# Fitting a nanobody around a proline loop

A proline sits in a surface loop of our target, a MaoC family dehydratase from the Telluria group, and several side chains of the starting nanobody gather around it. Every structure and outcome here is computed, and none is measured.

Target: MISTDHVARVQARVGERLWLSDWVCIEQSRIDGFAAATGDHYWLHTDPERARRESPLGSTIAHGFLTMSMLAPSCLHALLDVLGADEVLNYGVENLRFLAPVLSGARVRSSIVLRSAVAKPGERVLVGLDCSVEIEGQQRPALVGQSLMLIHFPNQIGVTHAAQAA

Starting binder: DVQLQESGGGSVQAGGSLTLSCTASGLTGGFRIMGWYRQAPGKERELIATIIDAGDTTYKDSVQGRFIITRDNTGDNTKSTVTLQMNRLKPEDTAVYYCNTLIYSLELVTWGQGTRVTVSS

Predicted structure:
Amino acid sequence: MISTDHVARVQARVGERLWLSDWVCIEQSRIDGFAAATGDHYWLHTDPERARRESPLGSTIAHGFLTMSMLAPSCLHALLDVLGADEVLNYGVENLRFLAPVLSGARVRSSIVLRSAVAKPGERVLVGLDCSVEIEGQQRPALVGQSLMLIHFPNQIGVTHAAQAA
Amino acid sequence: DVQLQESGGGSVQAGGSLTLSCTASGLTGGFRIMGWYRQAPGKERELIATIIDAGDTTYKDSVQGRFIITRDNTGDNTKSTVTLQMNRLKPEDTAVYYCNTLIYSLELVTWGQGTRVTVSS
């Protein structure tokens, strides 16, 4: 198998929504865990009583980067399970915009759309994904951005009796 | 720096109407949430209405159906004006009314100085 065949196969799917995740609840315990992991303990995220009194939203909100981080399992699913990659590396993020706050207790889901595929050295493909995190009950997403992933495909291709590639 | 200015307070008879305005200036763009609060004498300050950039609104039950929050989004990303139309006012609506804003991109909450509303029987 040569990387040119993989690139062409992935390019043929540009514009396809590869994955839409199930809803995930962003509970305060998840927000507090992210605060502990990153050291970002700002009151708007971690102090529900102060947020009730002083935030016009009346509750704490997720860190913007927590909501961005929710994309990771969906991007992995899209690349490993839908496109059939066997290795995935984070390469970059472009044009990330935080569009709406995610209140504590809100449910979100990730939408992953294939934007681009470019051959890279070492039998790898650089894949661009258009990503959004939706908030249940709202038209405006929490965020949008483009994830860049460096992936590799297994050498085995669809031989006559083998399972179909994604 | 973000600055907030409330206006439109005053005295009115029960059953009357007032319109409050809150202008935020010094904004740098980004998603904005604006809220109206009130503090009646001897009471805790309470959030009564919220509007977010998308136009979605929420209201406390005690003002639902009587108060209307709206935003003037004219495309000038350095200013935002929000109004609170208060209808069918009651003496228990007597309070100092404050606006605040959360500028999501800055994680900054800023308060106005307040405007007094008095509703007479």
């Amino acid at each position: 198998m040569i990387s040119t065949d993989h690139v062409a196969r992935v390019q043929a799917r540009v514009g396809e929504r590869l994955w839409l995740s199930d809803w995930v609840c962003i509970e305060q315990s998840r927000i507090d865990g992210f605060a502990a992991a990153t050291g970002d303990h700002y009151w708007l995220h971690t102090d529900p009583e102060r947020a009730r009194r002083e935030s016009p939203l009346g509750s704490t909100i997720a860190h913007g980067f927590l909501t961005m981080s929710m994309l990771a399992p969906s991007c992995l699913h899209a690349l490993l399970d839908v496109l059939g990659a066997d290795e995935v590396l984070n390469y970059g993020v472009e044009n990330l915009r935080f569009l709406a706050p995610v209140l504590s207790g809100a449910r979100v889901r990730s939408s992953i759309v294939l934007r681009s595929a470019v051959a890279k050295p070492g039998e790898r493909v650089l894949v661009g994904l258009d990503c959004s995190v939706e908030i249940e009950g709202q038209q405006r997403p929490a965020l949008v951005g483009q994830s860049l992933m460096l992936i590799h495909f297994p050498n085995q291709i669809g031989v006559t009796h083998a399972a179909q590639a994604a | 720096d973000v600055q907030l200015q409330e206006s439109g307070g005053g005295s009115v008879q029960a059953g009357g109407s007032l319109t409050l305005s809150c202008t935020a200036s010094g904004l740098t763009g980004g998603f904005r949430i604006m809220g109206w609060y009130r503090q009646a004498p001897g009471k805790e300050r309470e959030l009564i209405a919220t509007i977010i950039d998308a136009g979605d609104t929420t209201y406390k039950d005690s003002v639902q159906g009587r108060f209307i929050i709206t935003r003037d989004n004219t495309g000038d990303n350095t200013k935002s004006t929000v109004t609170l139309q208060m209808n069918r006012l009651k003496p228990e609506d007597t309070a100092v009314y404050y606006c605040n804003t959360l500028i999501y991109s800055l994680e900054l909450v800023t308060w106005g100085q307040g405007t007094r509303v008095t509703v007479s029987s």

Numbering runs sequentially along each chain, without an antibody scheme. Mutations are always in the binder, and each design is made from and compared with the incumbent, the best so far.

## CDR3 and its neighbours

Q: Binder Tyr104 rests against target Ile61, Phe98, Ala100 and Pro101, and binder Val109 against target Trp43. What does Y104I+V109I do to predicted affinity?

A: It lowers it sharply, leaving no reliable pose to inspect. Losing the broad aromatic ring may matter, but either mutation could be responsible.

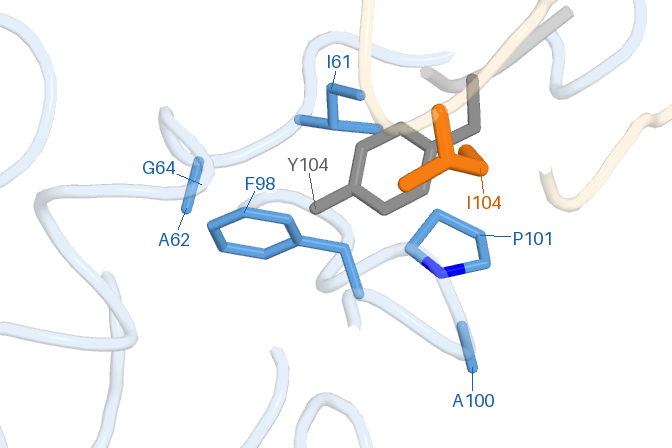
Y104I near target Ile61, Phe98 and Pro101, with the old side chain gray, the new one orange and target residues blue. Throughout, dashed lines are the polar contacts of just the one model drawn; only those that persist from model to model count as bonds in the text.

Q: Binder Gly35 grazes target Pro56, while binder Asn100 packs against that proline and hydrogen-bonds to target Glu54's backbone. Would you expect G35M+N100L to help engagement?

A: No, it is predicted to hinder it badly, and the binder cannot be placed with confidence. Leucine cannot make asparagine's side-chain hydrogen bond, and methionine may crowd the loop.

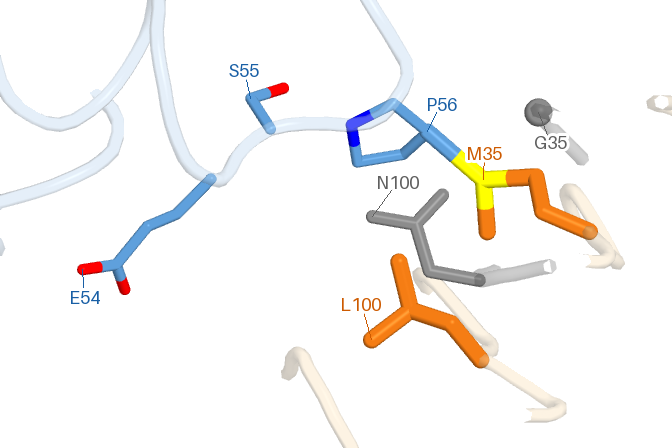
G35M+N100L beside target Glu54, Ser55 and Pro56.

Q: Binder Phe31 contacts target Leu99, Ala100, Pro101 and Arg140, overlapping the patch under binder Tyr104. How does F31Y+Y104T bind compared with the incumbent?

A: More weakly, in the prediction. Tyr31 keeps the same partners, but Thr104 only brushes target Pro101. The uncovered patch probably outweighs binder Tyr37's new contacts with target Arg53 and Glu54.

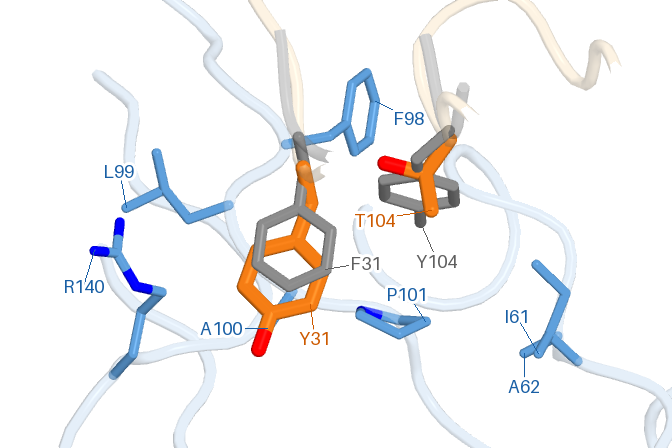
F31Y+Y104T with target Phe98, Leu99, Pro101 and Arg140.

Q: Binder Thr50 hydrogen-bonds to target Pro56's backbone, and binder Leu102 nestles against target Leu44, Pro56 and Leu57. Is T50Y+L102V an upgrade?

A: No, a large predicted downgrade, with no dependable pose. Tyrosine may be too long to preserve the bond, and valine too short to fill the space.

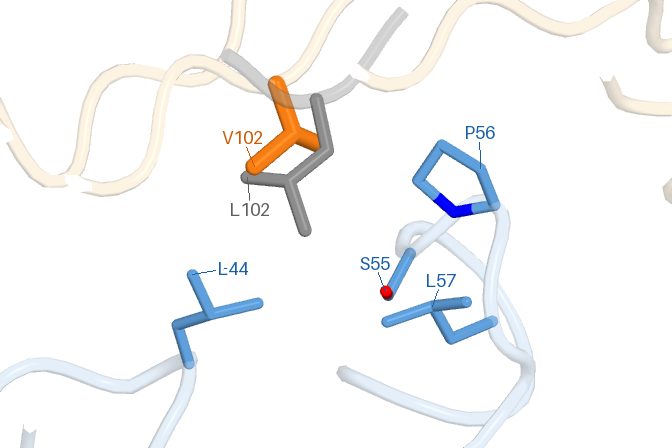
L102V among target Leu44, Pro56 and Leu57.

Q: Binder Glu107 touches target Tyr42, Leu44 and His45, hydrogen-bonding to the tyrosine and histidine, and lies near target Asp40. Binder Phe31 covers the patch around target Leu99. Does F31L+E107L strengthen binding?

A: Yes, predicted binding strengthens, and this becomes the incumbent. Leu107 keeps the backbone hydrogen bond to target Tyr42 and packs against it and Leu44. Leu31 has no steady partner, but binder Ile52 now meets target Leu57, binder Asp53 forms a salt bridge with target Arg140, and binder Arg32 approaches that same arginine. Relieving repulsion from Asp40 may help, though neither mutation is tested alone.

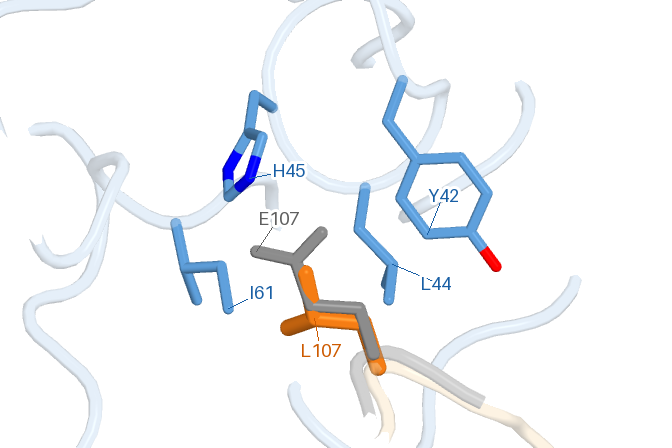
E107L beside target Tyr42, Leu44 and His45.

## The target's Tyr42 edge and Leu57 flank

Q: Binder Ile52 leans on target Leu57, and binder Leu107 on target Tyr42 and Leu44. Is I52F+L107W likely to gain or lose affinity?

A: It is predicted to lose a great deal. Phe52 additionally reaches target Pro101, Trp107 trades target Leu44 for His45, and binder Tyr104 loses its packing against target Ala100. The larger rings may disturb the fit.

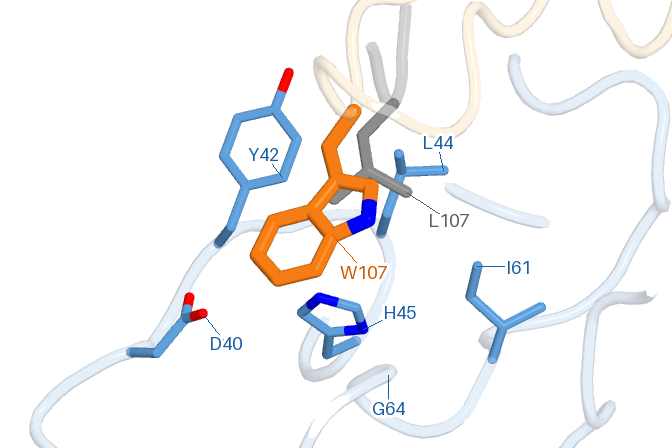
L107W with target Tyr42, Leu44 and His45.

Q: Binder Asp53 pairs with target Arg140, while binder Leu107 lies against target Tyr42 and Leu44. What does D53E+L107D do to affinity?

A: It lowers predicted affinity. Glu53 loses the salt bridge despite keeping the charge. Asp107 gains a hydrogen bond to target His45, which apparently cannot offset the lost bridge or an acid's return to this edge.

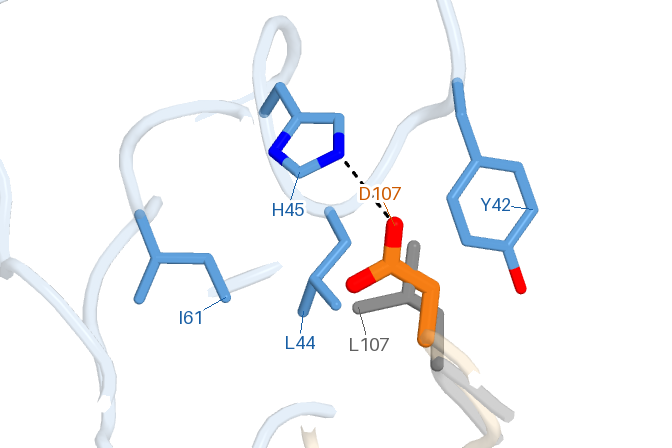
L107D near target Tyr42, Leu44 and His45.

## Around target Pro56

Q: Binder Leu102 contacts target Pro56 and Leu57, and binder Val109 contacts target Trp43. Would you expect L102I+V109L to help?

A: No, modelled engagement suffers greatly. Ile102 gains target Leu44 and Ser55 but leaves Leu57, while Leu109 adds target Glu54. Side-chain shape may matter, though these contacts hardly explain so large a drop.

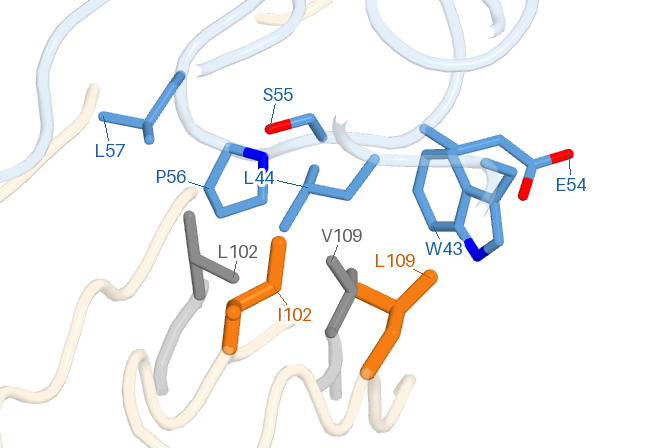
L102I+V109L with target Trp43, Leu44, Pro56 and Leu57.

Q: Binder Asn100 bonds to target Glu54's backbone, and binder Leu102 covers target Pro56 and Leu57. How does N100I+L102T compare with the incumbent?

A: It is predicted to bind far more weakly, without a trustworthy pose. Plausibly the polarity is now reversed: a greasy group faces backbone, and a hydroxyl faces hydrocarbon.

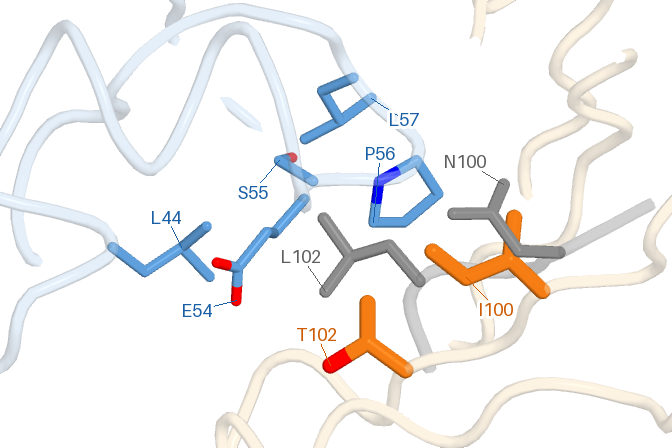
N100I+L102T beside target Glu54, Pro56 and Leu57.

Q: Binder Arg32 sits near target Arg140, and binder Met34 skims target Pro56. Is R32T+M34N an upgrade?

A: Yes, a predicted upgrade, and the new incumbent. Thr32 has no steady contact, and Asn34 still skims the proline. Removing repulsion between the arginines is a plausible reason, although the mutations are not separated. The gain comes despite binder Tyr104 leaving target Ile61 and binder Glu44 nearing target Glu49.

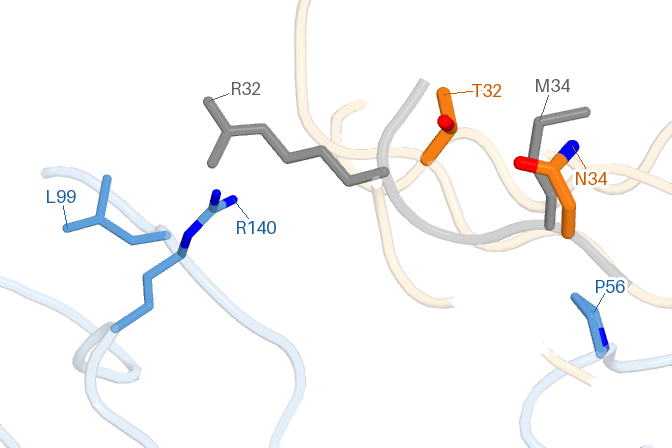
R32T+M34N with target Pro56, Leu99 and Arg140.

## Across CDR2 and CDR3

Q: Binder Ile52 touches target Leu57, and binder Leu107 touches target Tyr42 and Leu44. Does I52E+L107K strengthen binding?

A: No, predicted binding weakens. Lys107 gains a salt bridge to target Asp40 and a hydrogen bond to target His45, but gives up Leu44. Glu52 still lies against Leu57, where stripping water from a charge may cost more than the new bonds repay.

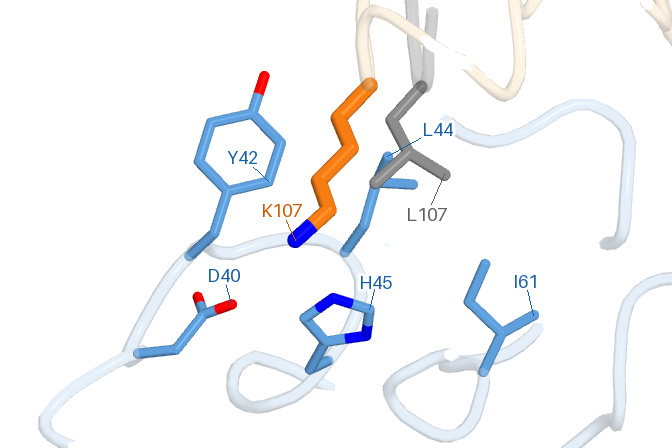
L107K with target Asp40, Tyr42 and His45.

Q: Binder Asn100 bonds to target Glu54's backbone. Binder Tyr104 covers target Phe98, Ala100 and Pro101, bonding to the alanine's backbone. Is N100S+Y104W likely to gain or lose affinity?

A: The prediction is a loss. Trp104 keeps the patch, adds target Ile61 and bonds to Phe98's backbone instead. Ser100 scarcely reaches target Glu54 and Pro56, so its missing hydrogen bond is a reasonable suspect.

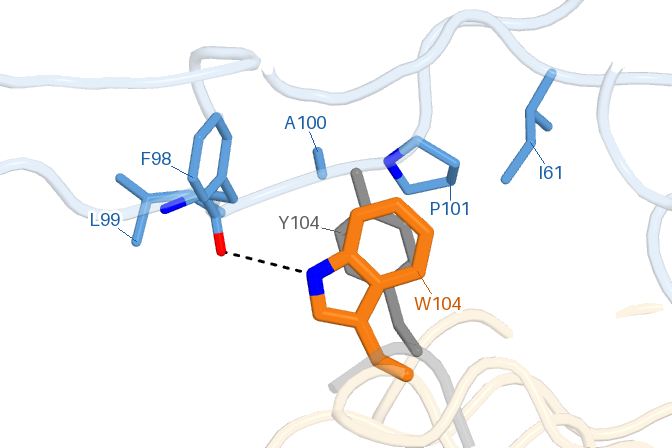
Y104W against target Ile61, Phe98, Ala100 and Pro101.

Q: Binder Ile52 meets target Leu57, while binder Asp56 has no regular partner. What does I52V+D56N do to affinity?

A: Nothing meaningful; predicted affinity holds and the incumbent stays. Val52 only grazes Leu57, Asn56 remains free, and binder Tyr104 regains target Ile61. A slightly smaller hydrophobe seems tolerable here.

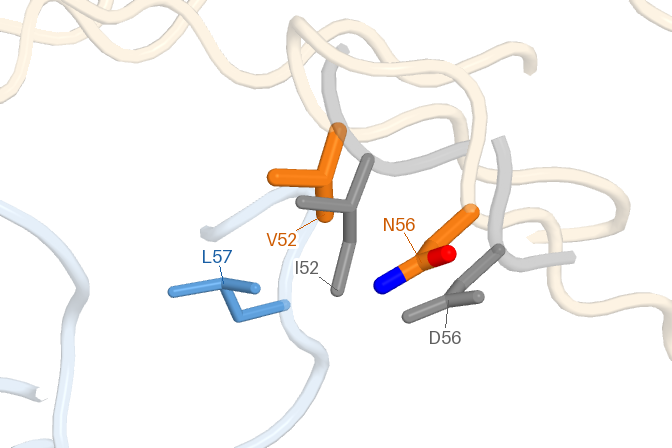
I52V+D56N with target Leu57.

Q: Binder Gly35 lightly touches target Pro56, and binder Leu102 packs against target Pro56 and Leu57. Would you expect G35A+L102G to help?

A: No, it is predicted to hinder engagement severely. Ala35 now presses on the proline and binder Tyr37 gains contacts, but Gly102 hardly reaches the loop. An added methyl probably cannot replace a whole leucine side chain.

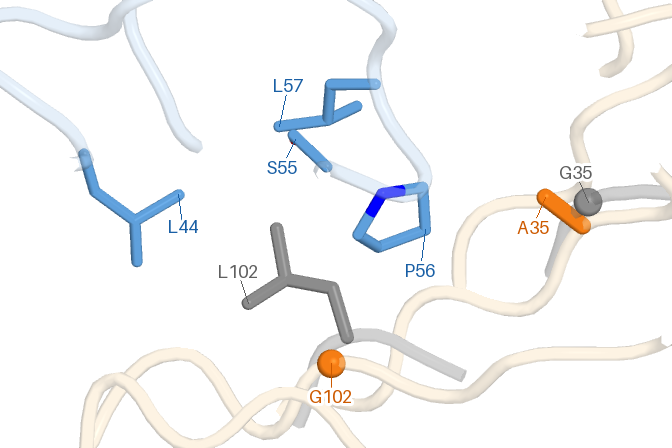
G35A+L102G around target Pro56 and Leu57.

## CDR1, CDR2 and the rim

Q: Neither Asp56 nor Thr58 of the binder contacts the target consistently. How does D56N+T58W bind compared with the incumbent?

A: About equally in the prediction, so it is not kept. Asn56 brushes target Gln138 and Trp58 finds no lasting partner, suggesting both lie outside the working interface.

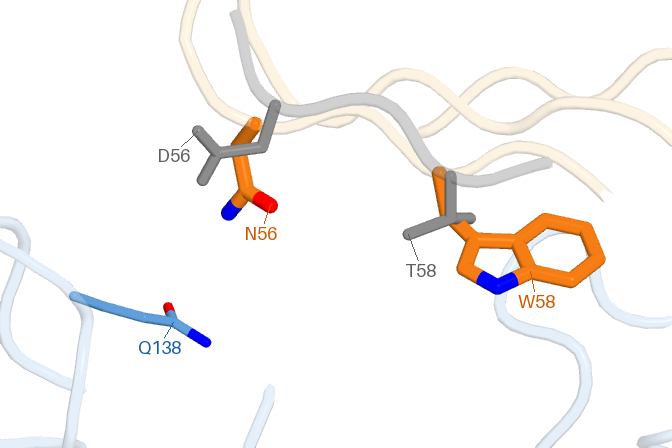
D56N+T58W with target Gln138.

Q: Binder Leu31 grazes target Leu99, Ala100, Pro101 and Arg140, and binder Ile52 rests on target Leu57. Is L31R+I52S an upgrade?

A: No, a predicted downgrade. Arg31 bonds to Leu99's backbone but brings positive charge near Arg140. Ser52 loses contact, and binder Thr50 loses its bond to target Pro56. Repulsion and a looser grip may both contribute.

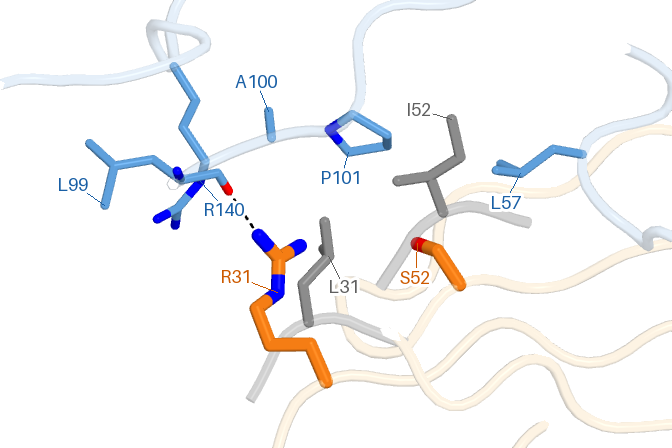
L31R+I52S with target Leu57, Leu99 and Arg140.

Q: Binder Ala54 and Ile103 have no stable target partners. Does A54P+I103D strengthen binding?

A: No, predicted binding stays about the same, and the incumbent remains. Neither replacement engages the target, which probably explains the tolerance.

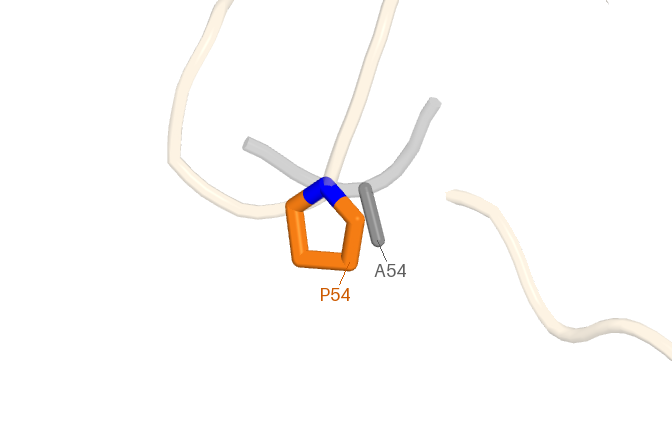
A54P, with no target residue near enough to draw.

Q: Binder Ile33 packs against target Pro56 and Leu57, and binder Asp53 pairs with target Arg140. Is I33E+D53F likely to gain or lose affinity?

A: It is expected to lose heavily. Glu33 puts a charge against the same nonpolar pair, Phe53 touches Arg140 without a salt bridge, and binder Ile52 slips off Leu57. Either chemical mismatch could be costly.

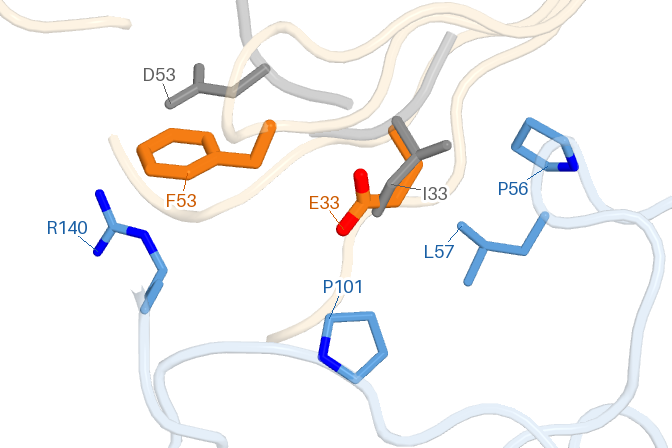
I33E+D53F with target Pro56, Leu57 and Arg140.

## The whole interface

The best design carries F31L+R32T+M34N+E107L. It is predicted to bind far better than the start, with a confidently modelled interface.

Final binder: DVQLQESGGGSVQAGGSLTLSCTASGLTGGLTINGWYRQAPGKERELIATIIDAGDTTYKDSVQGRFIITRDNTGDNTKSTVTLQMNRLKPEDTAVYYCNTLIYSLLLVTWGQGTRVTVSS

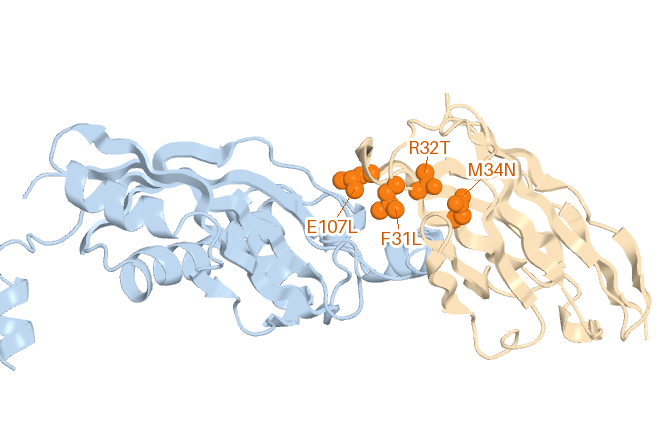
The final complex, with the target pale blue, the binder pale orange and side chains that differ from the start as orange spheres.

Because the mutations come in pairs, preferences at single positions are inferences. The predictions favor a snug nonpolar collar around target Pro56 and Leu57, built from binder Ile33, Leu47, Ile52 and Leu102. Binder Tyr37, Thr50 and Asn100 secure it with hydrogen bonds to the target backbone.

On the flanks, they favor an aromatic ring at binder 104 over target Phe98, Ala100 and Pro101, and leucine at binder 107 against target Tyr42 and Leu44. Binder Val109 and Trp111 add packing, while binder Asp53 and Glu44 pair with target Arg140 and Arg52.

The predictions discourage reshaping binder Leu102, replacing binder Asn100, placing charge against target Leu57, putting charge or great bulk at binder 107, and bringing positive side chains near target Arg140.